# Changing a minibinder against the Stage 0 sporulation protein A homolog

The target is the Stage 0 sporulation protein A homolog from Bacillota, possibly one domain of it.

Target sequence: MSKSILIVDDQKGVRRLLEELFRKEGFSVIAAVDGLEAIKKNIESNPDLILMDMKMPNMNGLEASEQILTNDKEKLIVMMTAYGEMEIVKEALEIGVKKCITKPFDIMELKDMVENLLVS

Starting design, a 66-residue minibinder: PSPELVREVRARIRAMIEEVGVPERYRAYLFDLVSRVVRRKMDEEDVEELLAIAREMMEFVRRGSQ

The predicted pose of the binder on its target:
Amino acid sequence: MSKSILIVDDQKGVRRLLEELFRKEGFSVIAAVDGLEAIKKNIESNPDLILMDMKMPNMNGLEASEQILTNDKEKLIVMMTAYGEMEIVKEALEIGVKKCITKPFDIMELKDMVENLLVS
Amino acid sequence: PSPELVREVRARIRAMIEEVGVPERYRAYLFDLVSRVVRRKMDEEDVEELLAIAREMMEFVRRGSQ
Repeated sequence: MSKSILIVDDQKGVRRLLEELFRKEGFSVIAAVDGLEAIKKNIESNPDLILMDMKMPNMNGLEASEQILTNDKEKLIVMMTAYGEMEIVKEALEIGVKKCITKPFDIMELKDMVENLLVS
Repeated sequence: PSPELVREVRARIRAMIEEVGVPERYRAYLFDLVSRVVRRKMDEEDVEELLAIAREMMEFVRRGSQ
């Protein structure tokens, strides 16, 4: 059974790289450029996991994650944050985000983490 | 993207892999990954951003393998 991932990042290069990473690994991939689009695409496609960037225009990752989790407490969200954002990490975990990772990240570790979350 | 652009960028990716010292076990994987992004509707103006992101990720992969 193929799992689906929603990639949410406003930076085109990062979004494209992550899309191809997970497509290469056999996942179905959907993309969004900000938190508002992420909410819409989550409703439309019901992805198995959302990889959510924190810093985005219009609606940031924390705001979008909070709205999504309010309506679906069990949605798997992994948030991507900048180094040194410990308070944002704490808040994300408190609202139900499953894990946070810091940019820049080891893309091989990210791949393994996402795959482990979706297998178990 | 044009065949010439794809060829040029792929050569730069290969050089980057050598320069960074990406562990042998990951070289084919990372080369293929970044090549896929280039082939998939990447504008010329996006190339430098992509290569900067790729270098940073490759350096982090190298550090994690030590």

Every structure here is computed, and every binding effect is likewise a prediction, not a measurement.

## 1. L33M

The starting design is the first working design. Its Leu33, in the middle of helix 2, lies against the target's Leu17, Glu20 and Leu21. This change swaps it for methionine, which is also hydrophobic but longer and more flexible.

Entry note: the L33M design is predicted to bind the target far less tightly than the working design, so Leu33 stays. The model settles on no reliable placement for the changed binder, so there are no new contacts to read. The compact, branched leucine may simply fill this spot better than a floppier chain.

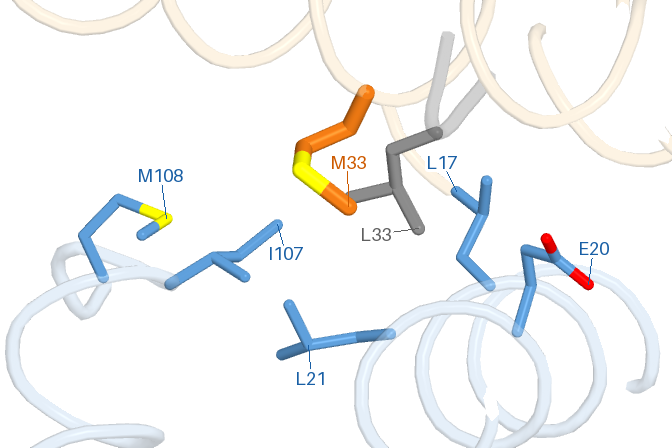
Close-up of L33M, with the old side chain in gray, the new one in orange and target residues including Leu17, Glu20 and Leu21 in blue. The close-ups each come from a single predicted structure, whose polar contacts are dashed; the discussion ignores those that don't recur across predictions.

## 2. Y29D

Tyr29 sits one helical turn before Leu33. It touches the target's Leu21, Lys24, Glu25, Met108 and Lys111, and forms a hydrogen bond with Glu25. The change replaces this large aromatic residue with a small, negatively charged aspartate.

Flagging Y29D: probably much looser than the working design, going by the prediction. Tyr29 is kept. Again the model gives no trustworthy position for the new side chain. Aspartate has no ring to cover Leu21 and Met108, and its charge matches that of Glu25, which probably outweighs any attraction to the nearby lysines.

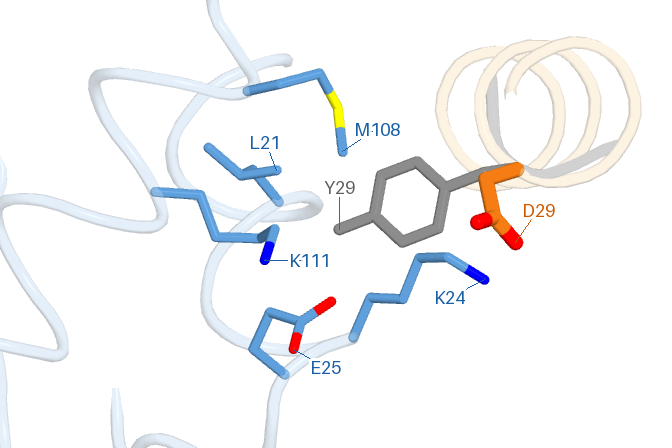
Close-up of Y29D, laid onto the earlier design's pose, with target residues Leu21, Lys24, Glu25, Met108 and Lys111.

## 3. F60R

Phe60 is in the second half of helix 3, where it rests against the target's Phe105 and Asp106. The change puts in arginine, which is long and positively charged.

The predicted binding outcome for F60R, with the working design as the point of comparison, is a large loss. Phe60 remains. No dependable pose comes out of the model, so the fate of the contacts is unknown. One possibility is that a long, fully charged chain is hard to accommodate beside Phe105, even with Asp106 close by.

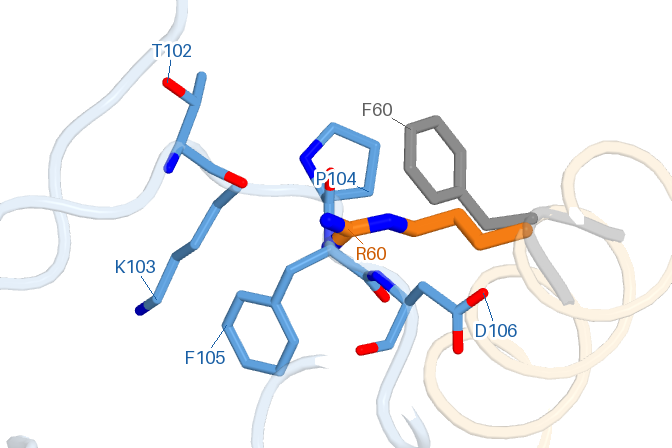
Close-up of F60R, laid onto the earlier design's pose, with target residues including Pro104, Phe105 and Asp106.

## 4. R36Y and L50T

Two changes arrive together. Arg36, on helix 2, lies along the target's Glu20 and Lys24 and becomes tyrosine. Leu50, on helix 3, has no lasting contact with the target and becomes threonine.

Predicted binding verdict, R36Y and L50T in the binder: worsened. Neither change is kept. Tyr36 only grazes Glu20, and Thr50 makes no steady contact. The binder also shifts, and Tyr29 loses its hydrogen bond to Glu25, while Tyr26 gains one to Asp106. Tyrosine lacks arginine's positive charge beside Glu20, which may contribute, but the pair cannot be separated.

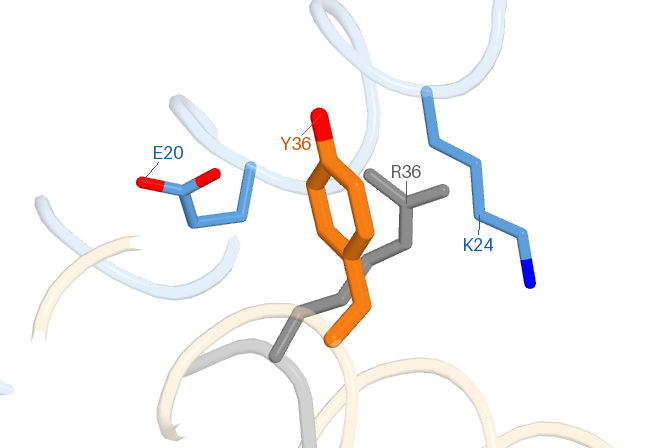
Close-up of R36Y, with target residues Glu20 and Lys24.

## 5. F60Q

Phe60 changes again, this time to glutamine, which is polar but uncharged. The phenylalanine still rests against the target's Phe105 and Asp106.

Entry note: the F60Q design is predicted to bind the target far more tightly than the working design. It becomes the new working design, and Gln60 is carried forward. The binder shifts, bringing Gln60 against Val14 and Leu17, and Tyr26 now has a hydrogen bond to Asp106. Several older contacts go, including those of Leu33 and Val37 with Leu17. The contacts alone do not account for so large a gain; a neutral polar chain may suit this edge because it needs less burial than phenylalanine and brings no charge.

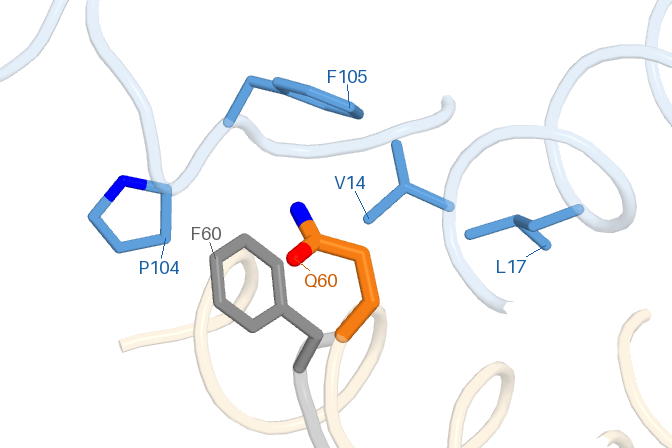
Close-up of F60Q, with the old binder laid onto the new pose and target residues Val14, Leu17, Pro104 and Phe105.

## 6. P3A and K41Q

Pro3, near the start of helix 1, has no steady contact with the target and becomes alanine. Lys41, at the end of helix 2, just brushes the target's Arg16 and becomes glutamine.

Flagging P3A with K41Q: probably looser than the working design, by the model's estimate. Both changes are dropped. Gln41 does gain a hydrogen bond to Arg16, and Arg36 forms a salt bridge with Glu20, but Gln60 no longer reaches Leu17. The contacts give no clear reason for the loss, nor do they show which change is responsible.

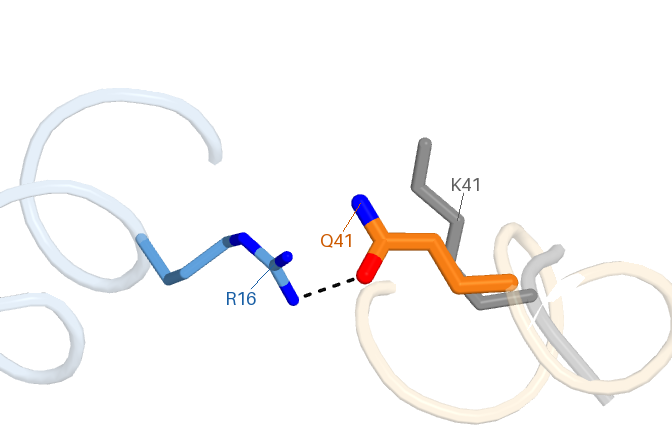
Close-up of K41Q, with target residue Arg16.

## 7. E45N and V61A

Both changes are on helix 3. Glu45, near its start, forms a salt bridge with the target's Arg16 and becomes asparagine. Val61, near its end, lies against Leu17 and Ile107 and becomes alanine.

The predicted binding outcome for E45N and V61A together, with the working design as the point of comparison, is a large loss. Glu45 and Val61 stay. The model offers no reliable pose for the pair. Asparagine has no charge to pair with Arg16, and alanine offers less hydrophobic surface than valine, so either change could plausibly hurt.

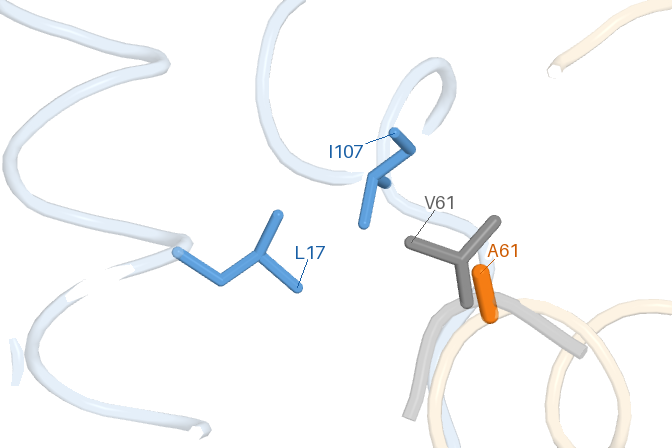
Close-up of V61A, laid onto the earlier design's pose, with target residues Leu17 and Ile107.

## 8. K41Q and G64R

K41Q returns, now with a different partner. Lys41 only brushes the target's Arg16. Gly64, near the end of helix 3, has slight contact with Pro104, Phe105 and Asp106, and becomes arginine.

Predicted binding verdict, K41Q and G64R in the binder: improved. Both changes are carried forward with Gln60 into a new working design. Gln41 lies against Arg16, bonds to it through its own backbone, and forms hydrogen bonds with Glu19 and Glu20. Arg64 forms a salt bridge with Glu109, a hydrogen bond to the backbone of Pro104, and contact with Asp106. The positive charge of Arg64 suits this acidic patch, though the gain belongs to the pair.

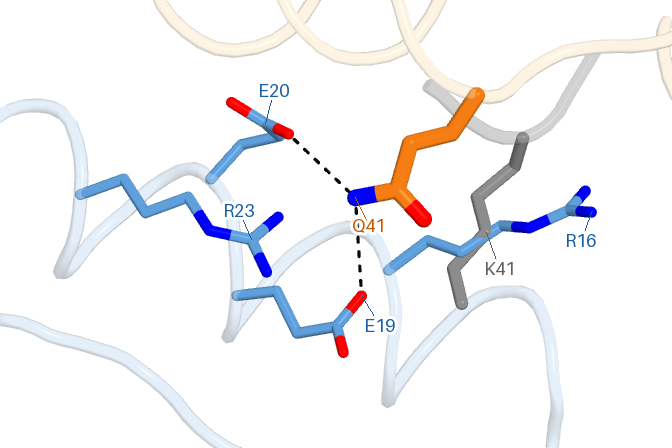
Close-up of K41Q, with the old binder laid onto the new pose and target residues Arg16, Glu19, Glu20 and Arg23.

## 9. R36K

Arg36 lies against the target's Glu20 and Lys24, with its positive charge close to that of Lys24. The change to lysine keeps the charge on a differently shaped side chain.

Entry note: the R36K design is predicted to bind the target less tightly than the working design. Arg36 is retained. Lys36 still lies against Glu20 and near the like charge of Lys24, but no longer rests on Lys24. Elsewhere, Gln41 loses its hydrogen bond to Glu19, and Asp46 its salt bridge with Arg16. Arginine's broader head group probably covers this surface better than lysine's.

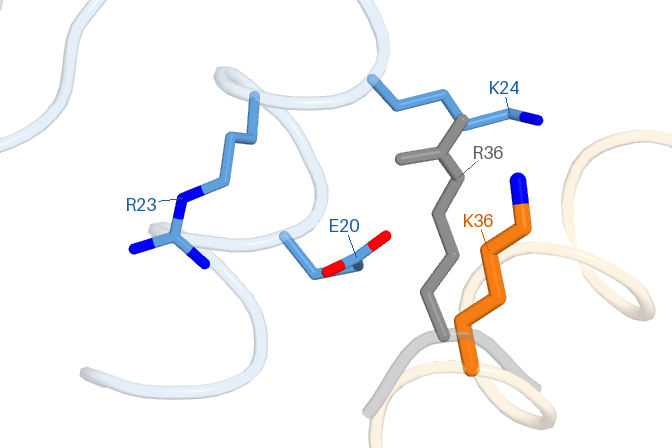
Close-up of R36K, with target residues Glu20, Arg23 and Lys24.

## 10. E56V

Glu56, on the outer part of helix 3, makes only light contact with the target's Pro104. The change replaces its charged chain with a small hydrophobic one.

Flagging E56V: probably indistinguishable from the working design, as far as the prediction can tell. The change is not adopted. Val56 sits more firmly against Pro104, as might be expected of two nonpolar groups, but this one contact at the rim seems to add little.

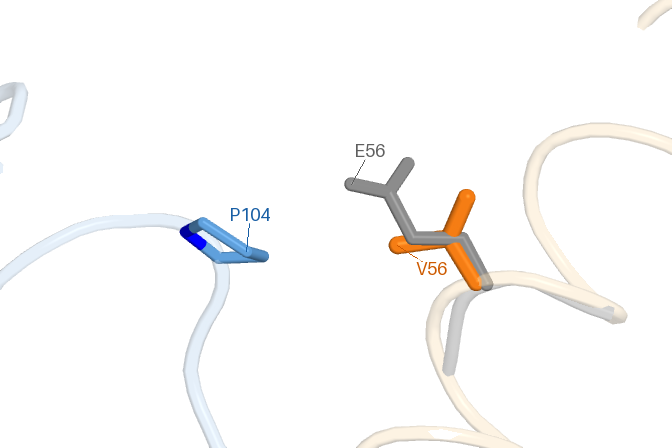
Close-up of E56V, with target residue Pro104.

## 11. L50V and I53S

Leu50 has no steady contact with the target and becomes valine. Ile53, one turn further along helix 3, rests against the target's Gly13 and becomes serine.

The predicted binding outcome for L50V with I53S, with the working design as the point of comparison, is a loss. Leu50 and Ile53 stay. Val50 now reaches Leu17, and Ser53 touches Gly13 and Val14, yet Leu33 loses Leu17 and Arg36 loses Lys24. Serine gives up hydrophobic surface that isoleucine provides, which may matter here, but the two changes are not tested apart.

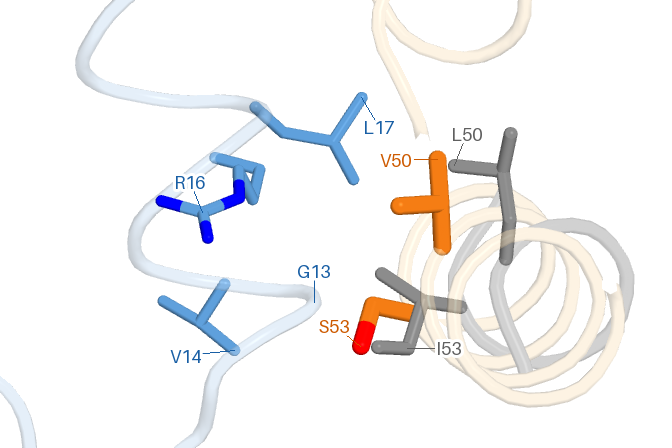
Close-up of I53S and L50V, with target residues Gly13, Val14, Arg16 and Leu17.

## 12. V34I and R36K

R36K is tried again alongside a change at Val34, a helix 2 residue with no steady target contact, which becomes isoleucine. Arg36 still lies against the target's Glu20 and Lys24.

Predicted binding verdict, V34I and R36K in the binder: worsened. Both original residues are kept. Ile34 just reaches Leu17, while Lys36 again keeps Glu20 and gives up Lys24. Met57 also loses its contact with Leu17. Since R36K alone is also predicted to weaken binding, it may explain much of this result; at least, the extra bulk at position 34 does not rescue it.

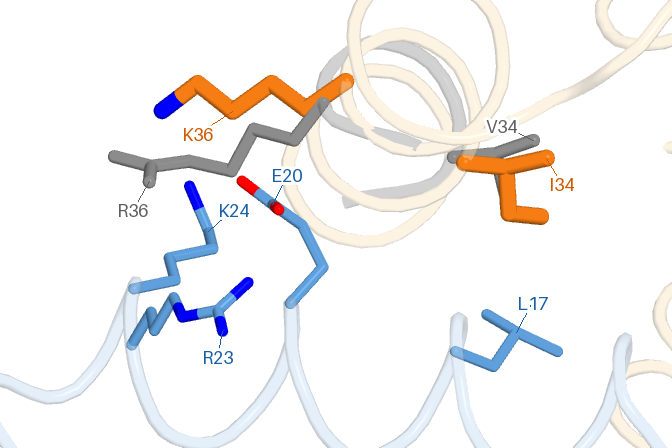
Close-up of R36K and V34I, with target residues Leu17, Glu20, Arg23 and Lys24.

## 13. D43T and M57L

Asp43 lies in the loop between helices 2 and 3, with no steady target contact, and becomes threonine. Met57, on helix 3, lies against the target's Leu17 and Ile107 and becomes leucine.

Entry note: the design with D43T and M57L is predicted to bind the target far less tightly than the working design. Neither change is carried on. The model finds no dependable pose. Leucine is as hydrophobic as methionine but shaped differently, so fit could be the problem at position 57; the loop change may be equally to blame.

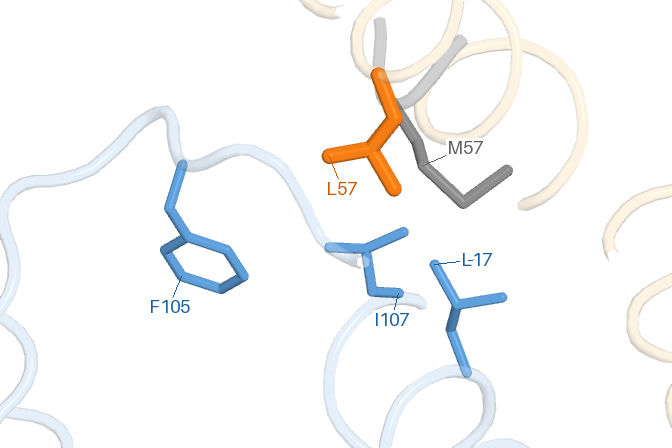
Close-up of M57L, laid onto the earlier design's pose, with target residues Leu17, Phe105 and Ile107.

## 14. R64S

Arg64 forms a salt bridge with the target's Glu109 and a hydrogen bond to the backbone of Pro104, and lies against Asp106. The change shortens it to an uncharged serine.

Flagging R64S: probably much looser than the working design, according to the prediction. Arg64 stays. Ser64 keeps only the contact with Asp106. Gln41 also loses its hydrogen bonds to Glu19 and Glu20. Serine is too short and has no charge to replace the link to Glu109, which is the likeliest reason.

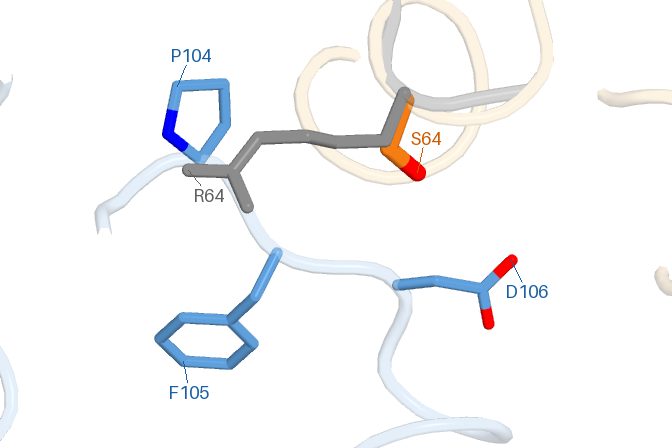
Close-up of R64S, with the old binder laid onto the new pose and target residues Pro104, Phe105 and Asp106.

## 15. I53S and M58L

I53S comes back with a new partner. Ile53 rests against the target's Gly13, while Met58, also on helix 3, has no steady target contact and becomes leucine.

The predicted binding outcome for I53S and M58L, with the working design as the point of comparison, is a large loss. Ile53 and Met58 are kept. Ser53 still touches Gly13 and Leu58 touches nothing steadily, but Tyr29 loses Lys111, and Gln41 loses its contact with Arg16 and its hydrogen bond to Glu19. Less hydrophobic surface at position 53 is again a possible cause, with the share of each change unknown.

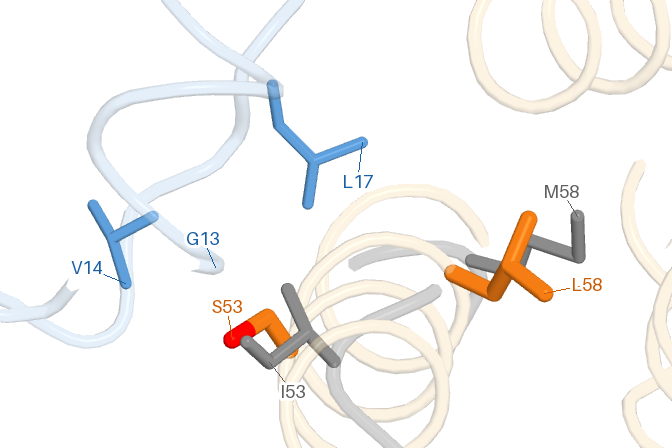
Close-up of I53S and M58L, with target residues Gly13, Val14 and Leu17.

## 16. Y29W and E49H

Tyr29 still contacts the target's Leu21, Lys24, Glu25, Met108 and Lys111, with its hydrogen bond to Glu25, and becomes tryptophan. Glu49, on helix 3, lightly touches Lys12 and Gly13 and becomes histidine.

Predicted binding verdict, Y29W and E49H in the binder: greatly worsened. Tyr29 and Glu49 remain. No reliable pose emerges. Tryptophan keeps the aromatic character but is larger and lacks tyrosine's hydroxyl, while histidine gives up a negative charge near Lys12. Either could contribute.

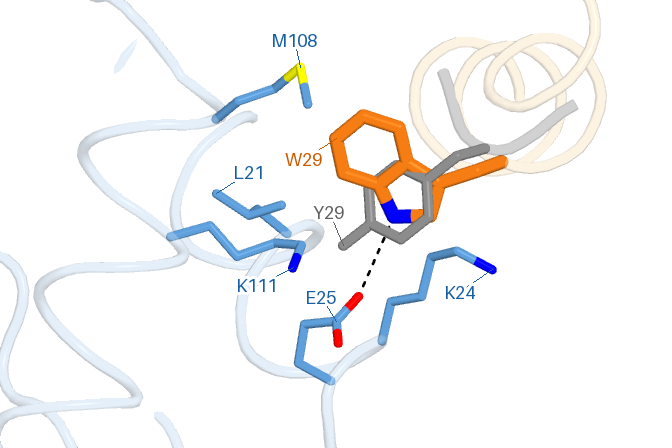
Close-up of Y29W, with target residues Leu21, Lys24, Glu25, Met108 and Lys111.

## 17. R36F

Arg36 changes alone once more, from a charged chain lying against the target's Glu20 and Lys24 to a flat, nonpolar phenylalanine.

Entry note: the R36F design is predicted to bind the target far less tightly than the working design. Arg36 stays. Phe36 still lies against Glu20 but not Lys24. Asp32 loses its salt bridge with Lys24, and Tyr29 its contact with Lys111. A nonpolar ring offers nothing to balance Glu20's charge, which probably makes it a poor exchange.

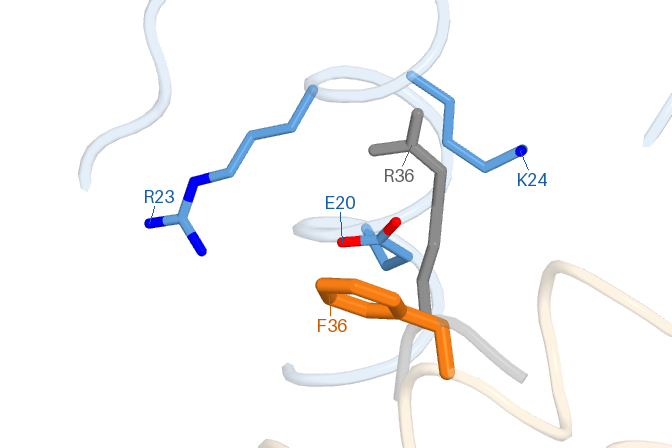
Close-up of R36F, with target residues Glu20, Arg23 and Lys24.

## The overall best

The design from trial 8 is the overall best. It differs from the start by K41Q, F60Q and G64R, and is predicted to bind far more tightly.

Final design: PSPELVREVRARIRAMIEEVGVPERYRAYLFDLVSRVVRRQMDEEDVEELLAIAREMMEQVRRRSQ

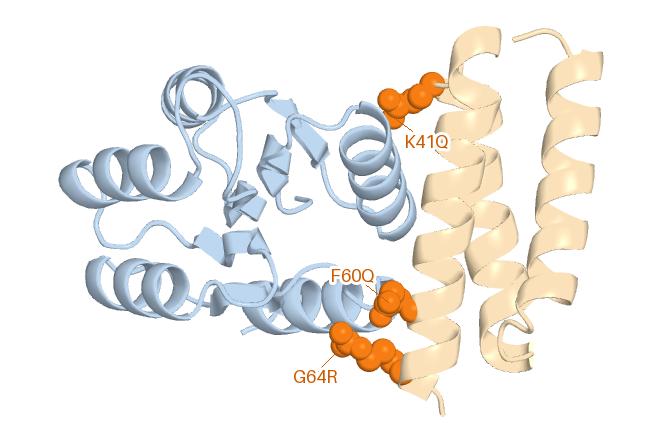
The whole final complex, with the target in pale blue, the binder in pale orange and the side chains that differ from the start as orange spheres.

## What this target wants from a binder

The predictions favor a binder that lays two helices over the target's Leu17, Leu21, Ile107 and Met108 and meets the charged residues around them.

On helix 2, they favor leucine at position 33, where even methionine is costly, and tyrosine at 29, which combines a ring with a hydrogen bond to Glu25. Aspartate fails there in the model; tryptophan does too, though only alongside another change. Position 36 favors arginine across Glu20 and Lys24: lysine and phenylalanine each lose predicted strength alone, as does tyrosine with a partner.

On helix 3, position 60 favors neutral, polar glutamine over phenylalanine, and arginine is to be avoided there. Position 64, by contrast, favors arginine, which can reach Glu109 and Pro104; serine cannot replace it. Glutamine at 41 is less certain, since it appears in one weaker pair and one stronger pair. Keeping Ile53, Met57, Val61 and Glu45 looks prudent, but their changes were only tried in pairs. Position 56 seems tolerant, with glutamate and valine predicted to be about equal.

The broad lesson is to match both shape and charge: keep well-fitted hydrophobic residues at the center, place positive charge beside the target's acidic residues, and do not assume that a similar side chain, or one more contact, will improve the predicted binding.